Target: a bacterial four helix bundle protein.

Target sequence: MALDTKTFEELEAWKAGRKLRVFVFRQVVPSLISQKEFSLADQIKRASRSVTANIAEGHGRYHYRDNYKFCSNARGSLTETLDHLIVCEDDELIAPSIISEARTLFETALKILNGYMSWLERSAKIANAKPRP

Starting minibinder sequence: SFSKEEILRDPVLGAAYRYLSELKAAMRAGDIEALERIRERARRERAEAEAASGSSSEYEAEDGRMLFTFLEKVERSIDEELARLRS

The two are predicted to dock like this:
């Protein structure tokens, strides 16, 4: 990581998604591995990484509309991460307290991501308000 | 659903799958020599995982930390089993 240079890392949506990803990697995936739930571990690992990757890629786009599309994909991955956590809960693979904390991190990430996407949508409208010939 | 090939390609899950399969076979057979070979490999790979955990790549660092912790458990399980087999 470059010294004193931050890009997408300063986005609250990226930070919130990262908190959920780190929690999943530290508190969920190891337990799934110990129970030999390799398929579920793979799915939740990939989904949670896809959240932050999409936010980061969107941030690198010049157009607000392109950024918004990547954030939409990130929201889909965030929802997929929750679905896998629900499977963990339904199959009693993970302690209820861990699932409850993951849900709180999910809800925070979703709220912040939705706010960011609303901002992007408004910004896209402003950028398009000055038509060219 | 995910394929076994996809799991085996994952740096952490692939390693975990292979180690758990080998341990199961070695422990069922009481194969001291196999257990010692697995422990030596785990110790070497745990050192590599420790180095990877310091990577500037977040994904590599995350995988390194997970693999390091998993391999510690592998080594402990082998130590316990060797103690049982030798007593």
């Amino acid at each position: 990581m470059a010294l004193d240079t931050k890009t997408f890392e300063e986005l609250e949506a990226w930070k919130a998604g990262r908190k959920l990803r780190v929690f999943v990697f530290r508190q969920v995936v190891p337990s799934l591995i110990s129970q030999k739930e390799f398929s579920l571990a793979d799915q939740i690992k990939r989904a949670s990484r896809s959240v932050t990757a999409n936010i980061a890629e969107g941030h690198g786009r010049y157009h607000y509309r392109d950024n918004y599309k990547f954030c939409s994909n990130a929201r889909g991955s965030l929802t997929e991460t929750l679905d896998h956590l629900i499977v963990c809960e339904d199959d009693e693979l993970i302690a209820p307290s861990i699932i409850s904390e993951a849900r709180t991190l999910f809800e925070t990430a979703l709220k912040i991501l939705n706010g960011y996407m609303s901002w992007l949508e408004r910004s896209a409208k402003i950028a398009n308000a000055k038509p060219r010939p | 659903s995910f394929s076994k090939e996809e799991i085996l390609r994952d740096p952490v899950l692939g390693a975990a799958y292979r180690y758990l399969s080998e341990l199961k076979a070695a422990m069922r057979a009481g194969d001291i020599e196999a257990l010692e070979r697995i422990r030596e490999r785990a110790r070497r790979e745990r050192a590599e995982a420790e180095a990877a955990s310091g990577s500037s790549s977040e994904y590599e660092a995350e995988d390194g930390r997970m693999l390091f912790t998993f391999l510690e458990k592998v080594e402990r399980s082998i130590d316990e089993e060797l103690a049982r087999l030798r007593s």

All structures and binding effects described here were predicted by computation, and none was measured experimentally.

The first variant had arginine in place of Gly54, a residue in the binder's helix 3 with no consistent target contact. The substitution was predicted to be neutral, and the starting design remained the current lead. Arg54 did not engage the target either, which probably explains the result. Elsewhere, binder Phe2 settled against target Arg46, while binder Leu20 lost contact with target Phe38.

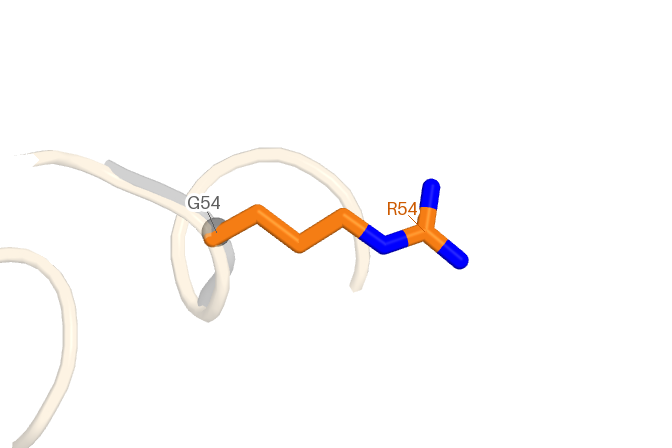
Arginine (orange) in place of Gly54 (gray), with no target residue (otherwise blue) near enough to be drawn. The close-ups each come from a single predicted structure, whose polar contacts are dashed; the text counts only contacts that most of the models share.

Glutamine in place of Glu62 altered a helix 4 residue that formed salt bridges with target Arg21 and Arg49 and rested against target Phe25. Predicted affinity decreased, and the variant was dropped. Gln62 still met Phe25, but both salt bridges were gone, as was the packing of binder Leu20 and Glu58 against target Phe38 and Arg18, respectively. Glutamine is nearly the same shape as glutamate, so the missing charge was the likely cause.

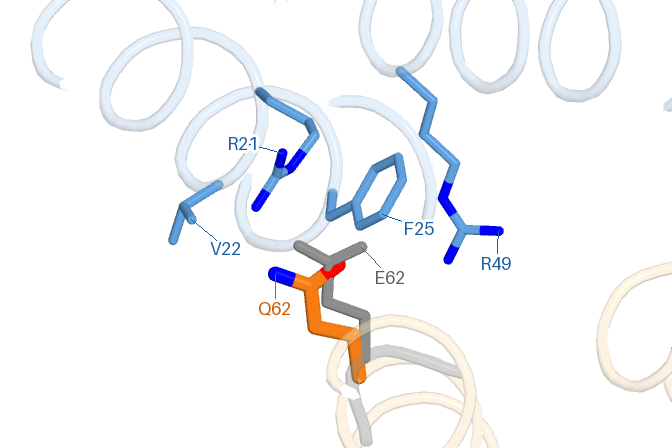
Glutamine in place of Glu62, with target Arg21, Val22, Phe25 and Arg49.

Two helix 4 substitutions came together: aspartate in place of Glu58 and alanine in place of Met66. Glu58 had paired with target Arg18 and Arg21, and Met66 had covered target Phe25 and Val29. This variant was predicted to bind far worse and was set aside. It could not be placed reliably on the target, so its contacts were unknown. A shorter acid and a smaller hydrophobic side chain might each have fallen short of their partners.

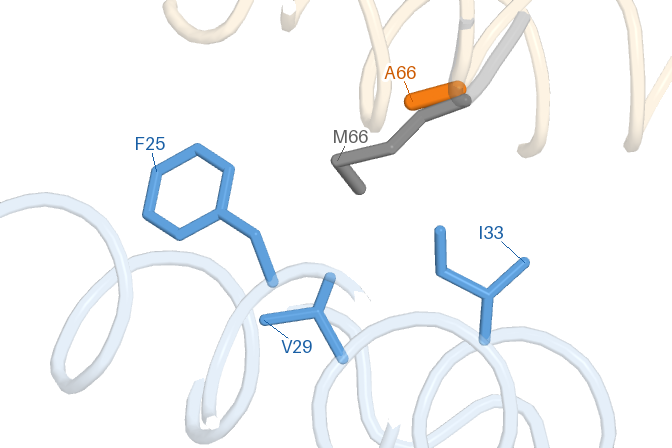
Alanine in place of Met66, overlaid on the earlier design's pose, with target Phe25, Val29 and Ile33.

In the loop after the binder's helix 1, histidine was tried in place of Asp10, which formed a salt bridge with target Lys45 while lying near the like-charged target Asp42. The modelled interaction got much weaker, leaving no dependable binding geometry, and Asp10 stayed. Losing the charge pair, or fitting in a bulky ring, probably cost more than any relief from repulsion.

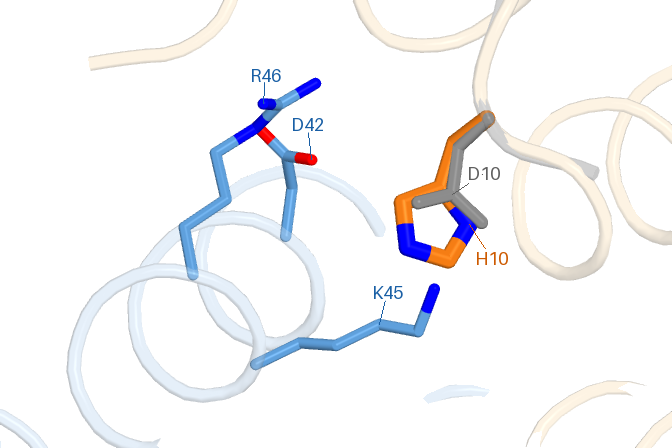
Histidine in place of Asp10, overlaid on the earlier design's pose, with target Asp42, Lys45 and Arg46.

The next variant combined histidine in place of Leu13 with leucine in place of Glu62. Leu13, in helix 2, had nestled against target Ile33, Ala41 and Asp42, while Glu62 had bridged target Arg21 and Arg49. The pair was predicted to be strongly deleterious and was not kept. No trustworthy complex emerged. A polar ring in a largely hydrophobic patch and a nonpolar residue between arginines were both plausible liabilities.

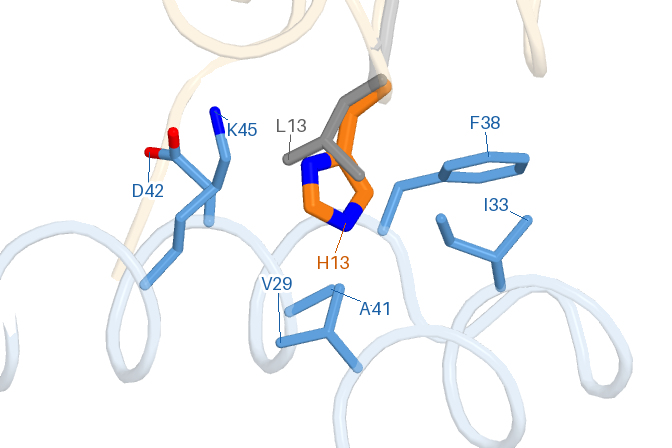
Histidine in place of Leu13, overlaid on the earlier design's pose, with target Val29, Ile33, Phe38, Ala41, Asp42 and Lys45.

Isoleucine in place of Val12 added a carbon to a helix 2 side chain that only grazed target Ile33. Predicted affinity decreased sharply, so valine was retained. The binder's placement became uncertain, and so faint an original contact does not explain so large an effect.

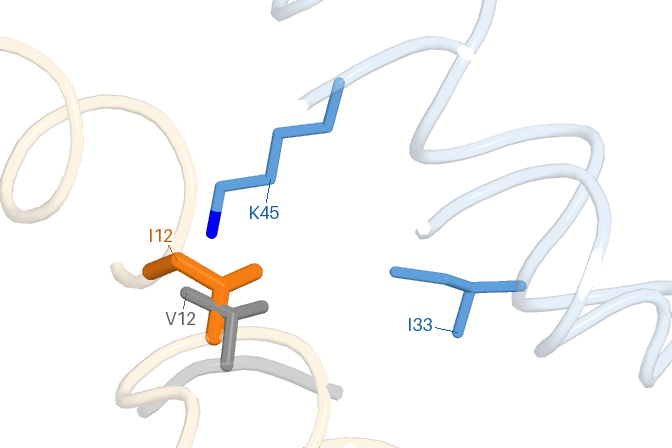
Isoleucine in place of Val12, with target Ile33 and Lys45.

Glutamine in place of Glu62 returned alongside isoleucine in place of Leu20. Glu62 had paired with target Arg21 and Arg49, and Leu20, in helix 2, had leaned on target Lys36 and Phe38. The variant was predicted to bind far worse than the current lead and was discarded, with no well-defined complex to inspect. Since Gln62 alone had done less harm, Ile20 probably added to the loss, perhaps because branching near the backbone suited this helical site poorly.

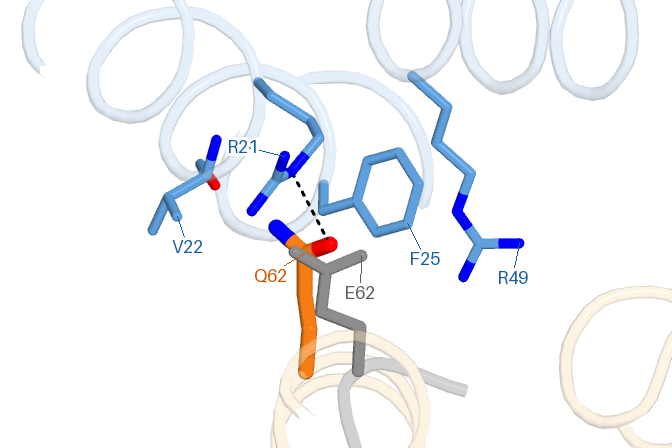
Glutamine in place of Glu62 in the double variant, with target Arg21, Val22, Phe25 and Arg49.

Methionine was then put in place of Glu62, the acid beside target Arg21, Phe25 and Arg49. The modelled interaction got far weaker, and the lead was unchanged. No reliable contacts could be assigned. Methionine can pack against an aromatic ring but cannot offset arginine's charge, and it lacks even glutamine's hydrogen-bonding amide, which may be why it fared worse than glutamine.

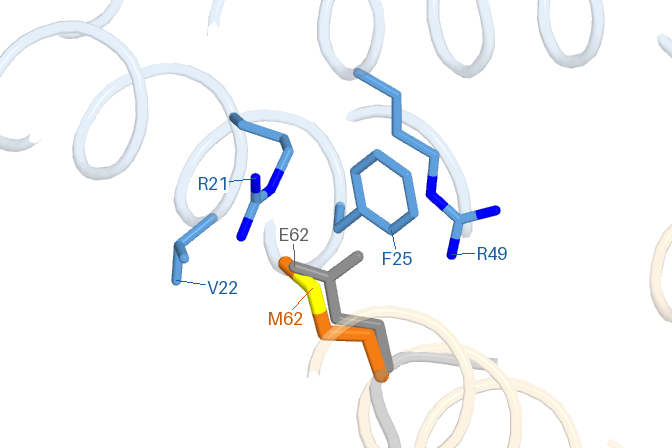
Methionine in place of Glu62, overlaid on the earlier design's pose, with target Arg21, Val22, Phe25 and Arg49.

Another variant carried tryptophan in place of Glu58 and tyrosine in place of Asp63. Both helix 4 acids had formed salt bridges, Glu58 with target Arg18 and Arg21, and Asp63 with target Lys45 and Arg49. A large decrease in predicted affinity followed, and neither substitution was kept. The bound arrangement was unresolved. Exchanging two charges for bulky rings probably spoiled the match to this basic surface, though their separate effects were unknown.

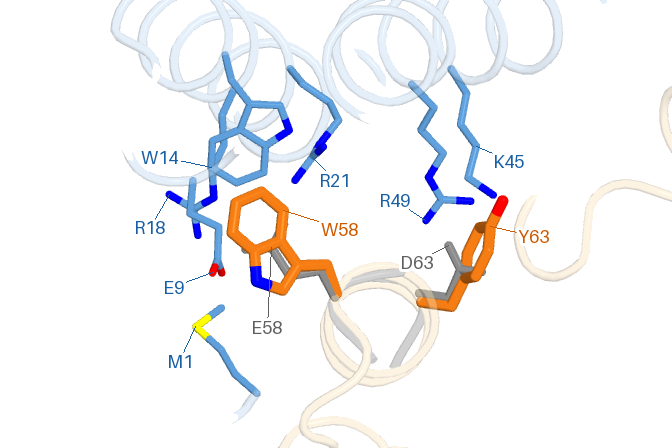
Tryptophan in place of Glu58 and tyrosine in place of Asp63, overlaid on the earlier design's pose, with target Met1, Glu9, Trp14, Arg18, Arg21, Lys45 and Arg49.

Helix 1 received asparagine in place of Glu6 and valine in place of Ile7. Glu6 had formed a salt bridge with target Arg46 while sitting near target Asp42, and Ile7 had touched target Phe38 and Asp42. This variant was predicted to bind far better and became the current lead. Asn6 lay against Arg46 without the salt bridge, and Val7 kept only the Phe38 contact. Easing repulsion and crowding around Asp42 may have outweighed the lost charge pair, but neither substitution was tested alone.

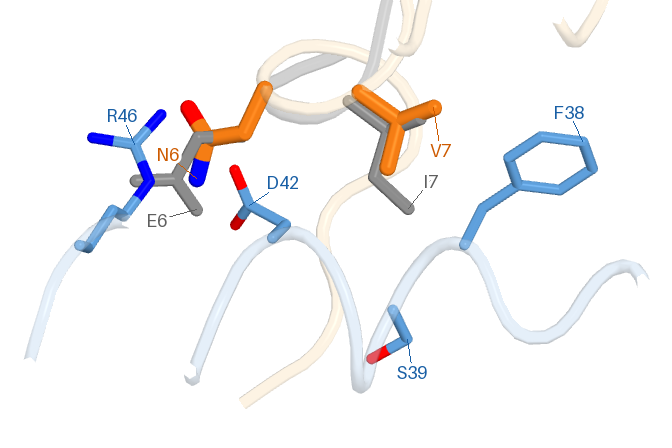
Asparagine in place of Glu6 and valine in place of Ile7, with target Phe38, Ser39, Asp42 and Arg46.

On that background came lysine in place of Arg28 and phenylalanine in place of Met66. Arg28, in helix 2, had no persistent target partner, whereas Met66 touched target Phe25 and Val29. The combination was predicted to be deleterious and was dropped. Lys28 found no partner, and Phe66 met target Phe25, Pro30 and Ile33 but not Val29. Binder Phe70 lost its contact with Ile33, and binder Tyr59 lost a backbone hydrogen bond to target Arg49 while gaining contact with target Arg21. The rigid ring may have displaced its neighbours, although its effect was not isolated.

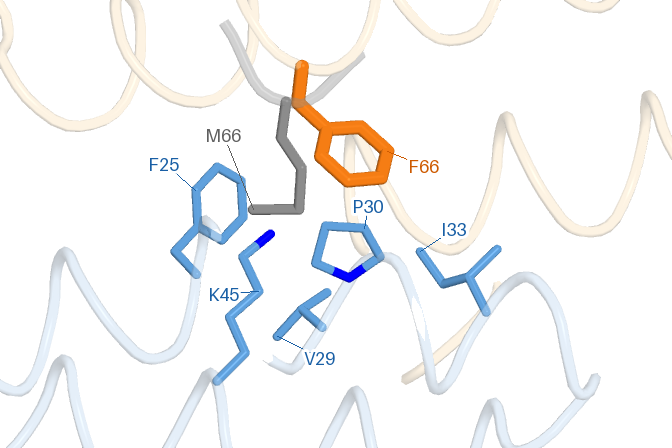
Phenylalanine in place of Met66, with target Phe25, Val29, Pro30, Ile33 and Lys45.

Glycine in place of Ala16 was paired with aspartate in place of Glu58. Ala16, in helix 2, had brushed target Ile33 and Phe38, and Glu58 had bridged target Arg18 and Arg21. The modelled interaction got much weaker, so the lead stood. Gly16 kept the light contacts and Asp58 kept both salt bridges, losing only its packing against Arg18. These small differences hardly explain the result, though glycine may have destabilized the helix.

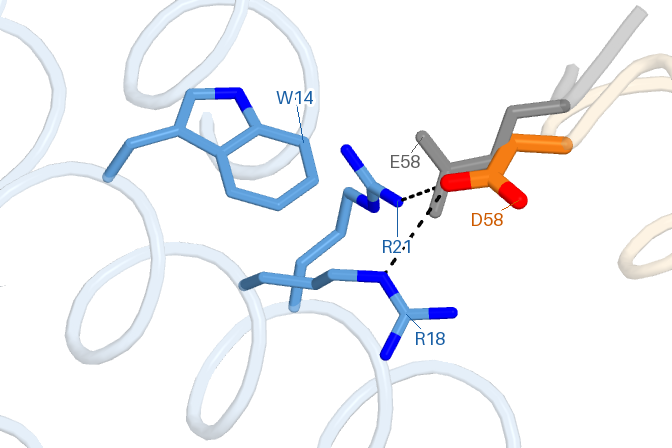
Aspartate in place of Glu58, with target Trp14, Arg18 and Arg21.

Arginine in place of Ala51 changed a helix 3 position that made no lasting contact with the target. Predicted affinity was essentially unchanged, and the substitution was not carried forward. Arg51 also stayed clear of the target, suggesting that this site lay outside the interface.

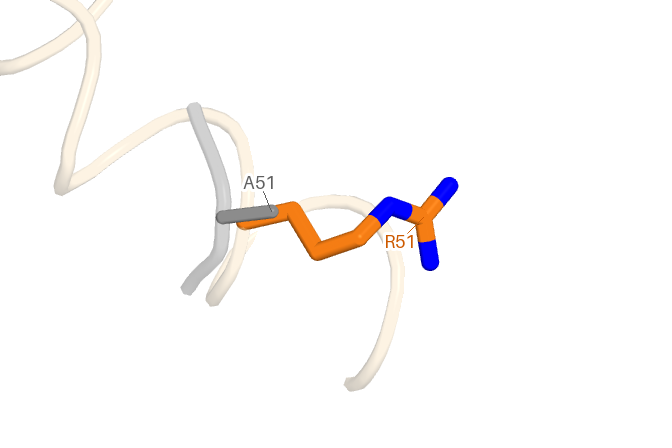
Arginine in place of Ala51, with no target residue near enough to be drawn.

Threonine in place of Asp10 was combined with glutamine in place of Leu20. In the current lead, Asp10 paired with target Lys45, and Leu20 lightly touched target Ile33, Lys36 and Phe38. The variant was predicted to be strongly deleterious and was discarded. Its position on the target could not be established. As with histidine at position 10, the lost charge was a likely factor, but a polar Gln20 beside hydrophobic residues could also have contributed.

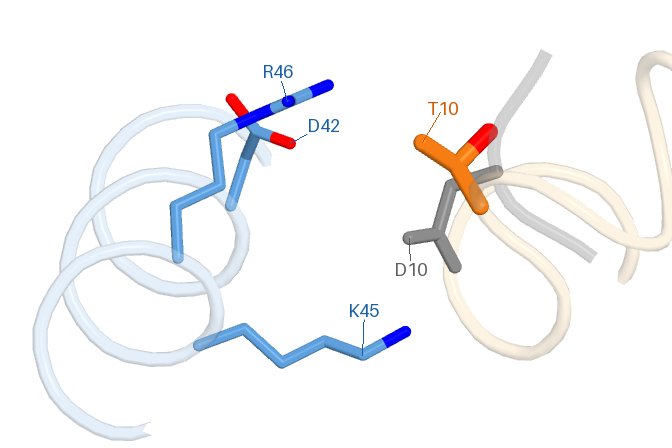
Threonine in place of Asp10, overlaid on the earlier design's pose, with target Asp42, Lys45 and Arg46.

Glutamate in place of Lys24 reversed the charge of a helix 2 residue with no regular target contact. Predicted affinity increased, making this variant the current lead. Glu24 formed a salt bridge with target Lys36, and this added attraction at the edge of the interface probably accounted for the gain.

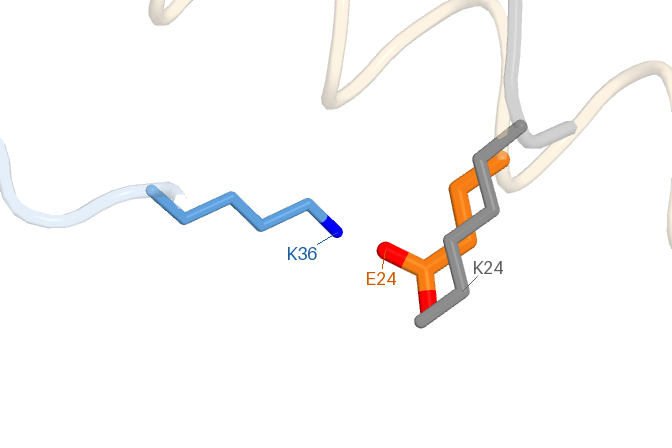
Glutamate in place of Lys24, with target Lys36.

Glutamate in place of Phe2 was tried with leucine in place of Met66. Phe2, in helix 1, had skimmed target Ser39, and Met66 had rested on target Phe25 and Val29. The modelled interaction got stronger, and both substitutions were kept. Glu2 had no stable partner, while Leu66 preserved methionine's contacts and added target Pro30 and Lys45. Binder Ser3 and Lys73 gained hydrogen bonds to target Ser39 and Ser34, respectively. Leucine may have fitted the patch more snugly, but the benefit could not be assigned to either substitution.

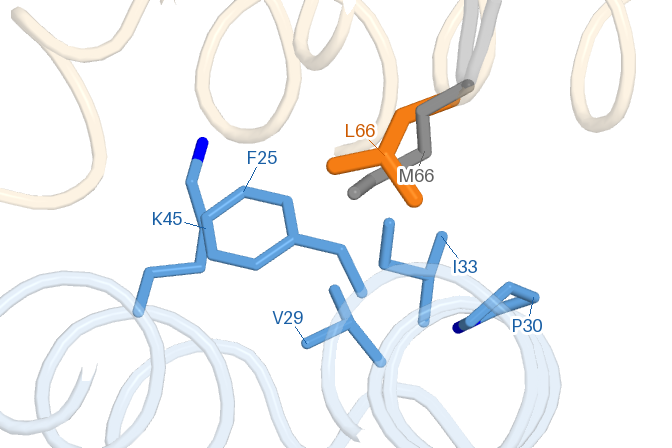
Leucine in place of Met66, with target Phe25, Val29, Pro30, Ile33 and Lys45.

That variant was the best overall and was predicted to bind far better than the starting design, with a confidently modelled interface. It carried the new residues Glu2, Asn6, Val7, Glu24 and Leu66.

Final sequence: SESKENVLRDPVLGAAYRYLSELEAAMRAGDIEALERIRERARRERAEAEAASGSSSEYEAEDGRLLFTFLEKVERSIDEELARLRS

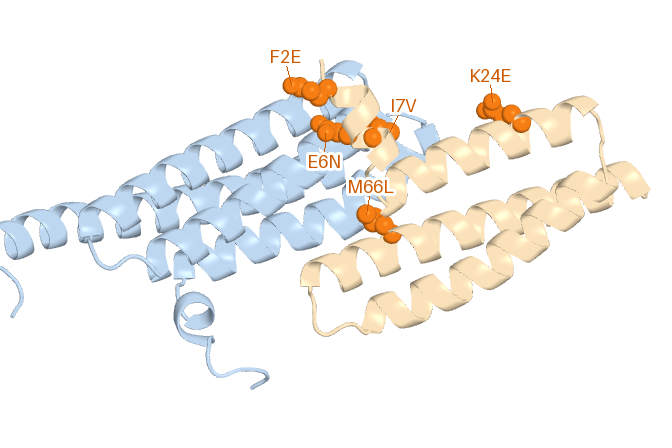
The final complex, with the target in pale blue, the binder in pale orange and side chains that differ from the start as orange spheres.

The predictions favored acidic binder residues facing the target's basic ones: Glu58, Glu62 and Asp63 against Arg18, Arg21, Lys45 and Arg49, Asp10 against Lys45, and Glu24 against Lys36. Single substitutions supported this most directly at positions 10, 24 and 62. Binder Tyr59 also held target Arg49 through packing and hydrogen bonds.

Hydrophobic packing formed the other main part of the modelled interface. Binder Val7, Ala16, Tyr17 and Leu20 surrounded target Phe38, binder Leu13 and Phe70 covered target Ile33, and binder Leu66 lay on target Phe25, Val29 and Pro30. On the evidence of paired substitutions only, the predictions favored a medium-sized aliphatic side chain at position 66 over alanine or phenylalanine, and a neutral residue at 6 with a compact one at 7, near target Asp42. They argued against removing the charge at 10 or 62 and against isoleucine at 12. Less certainly, they disfavored histidine at 13, glycine at 16, isoleucine or glutamine at 20, and shortening Glu58 or replacing it and Asp63 with aromatic residues.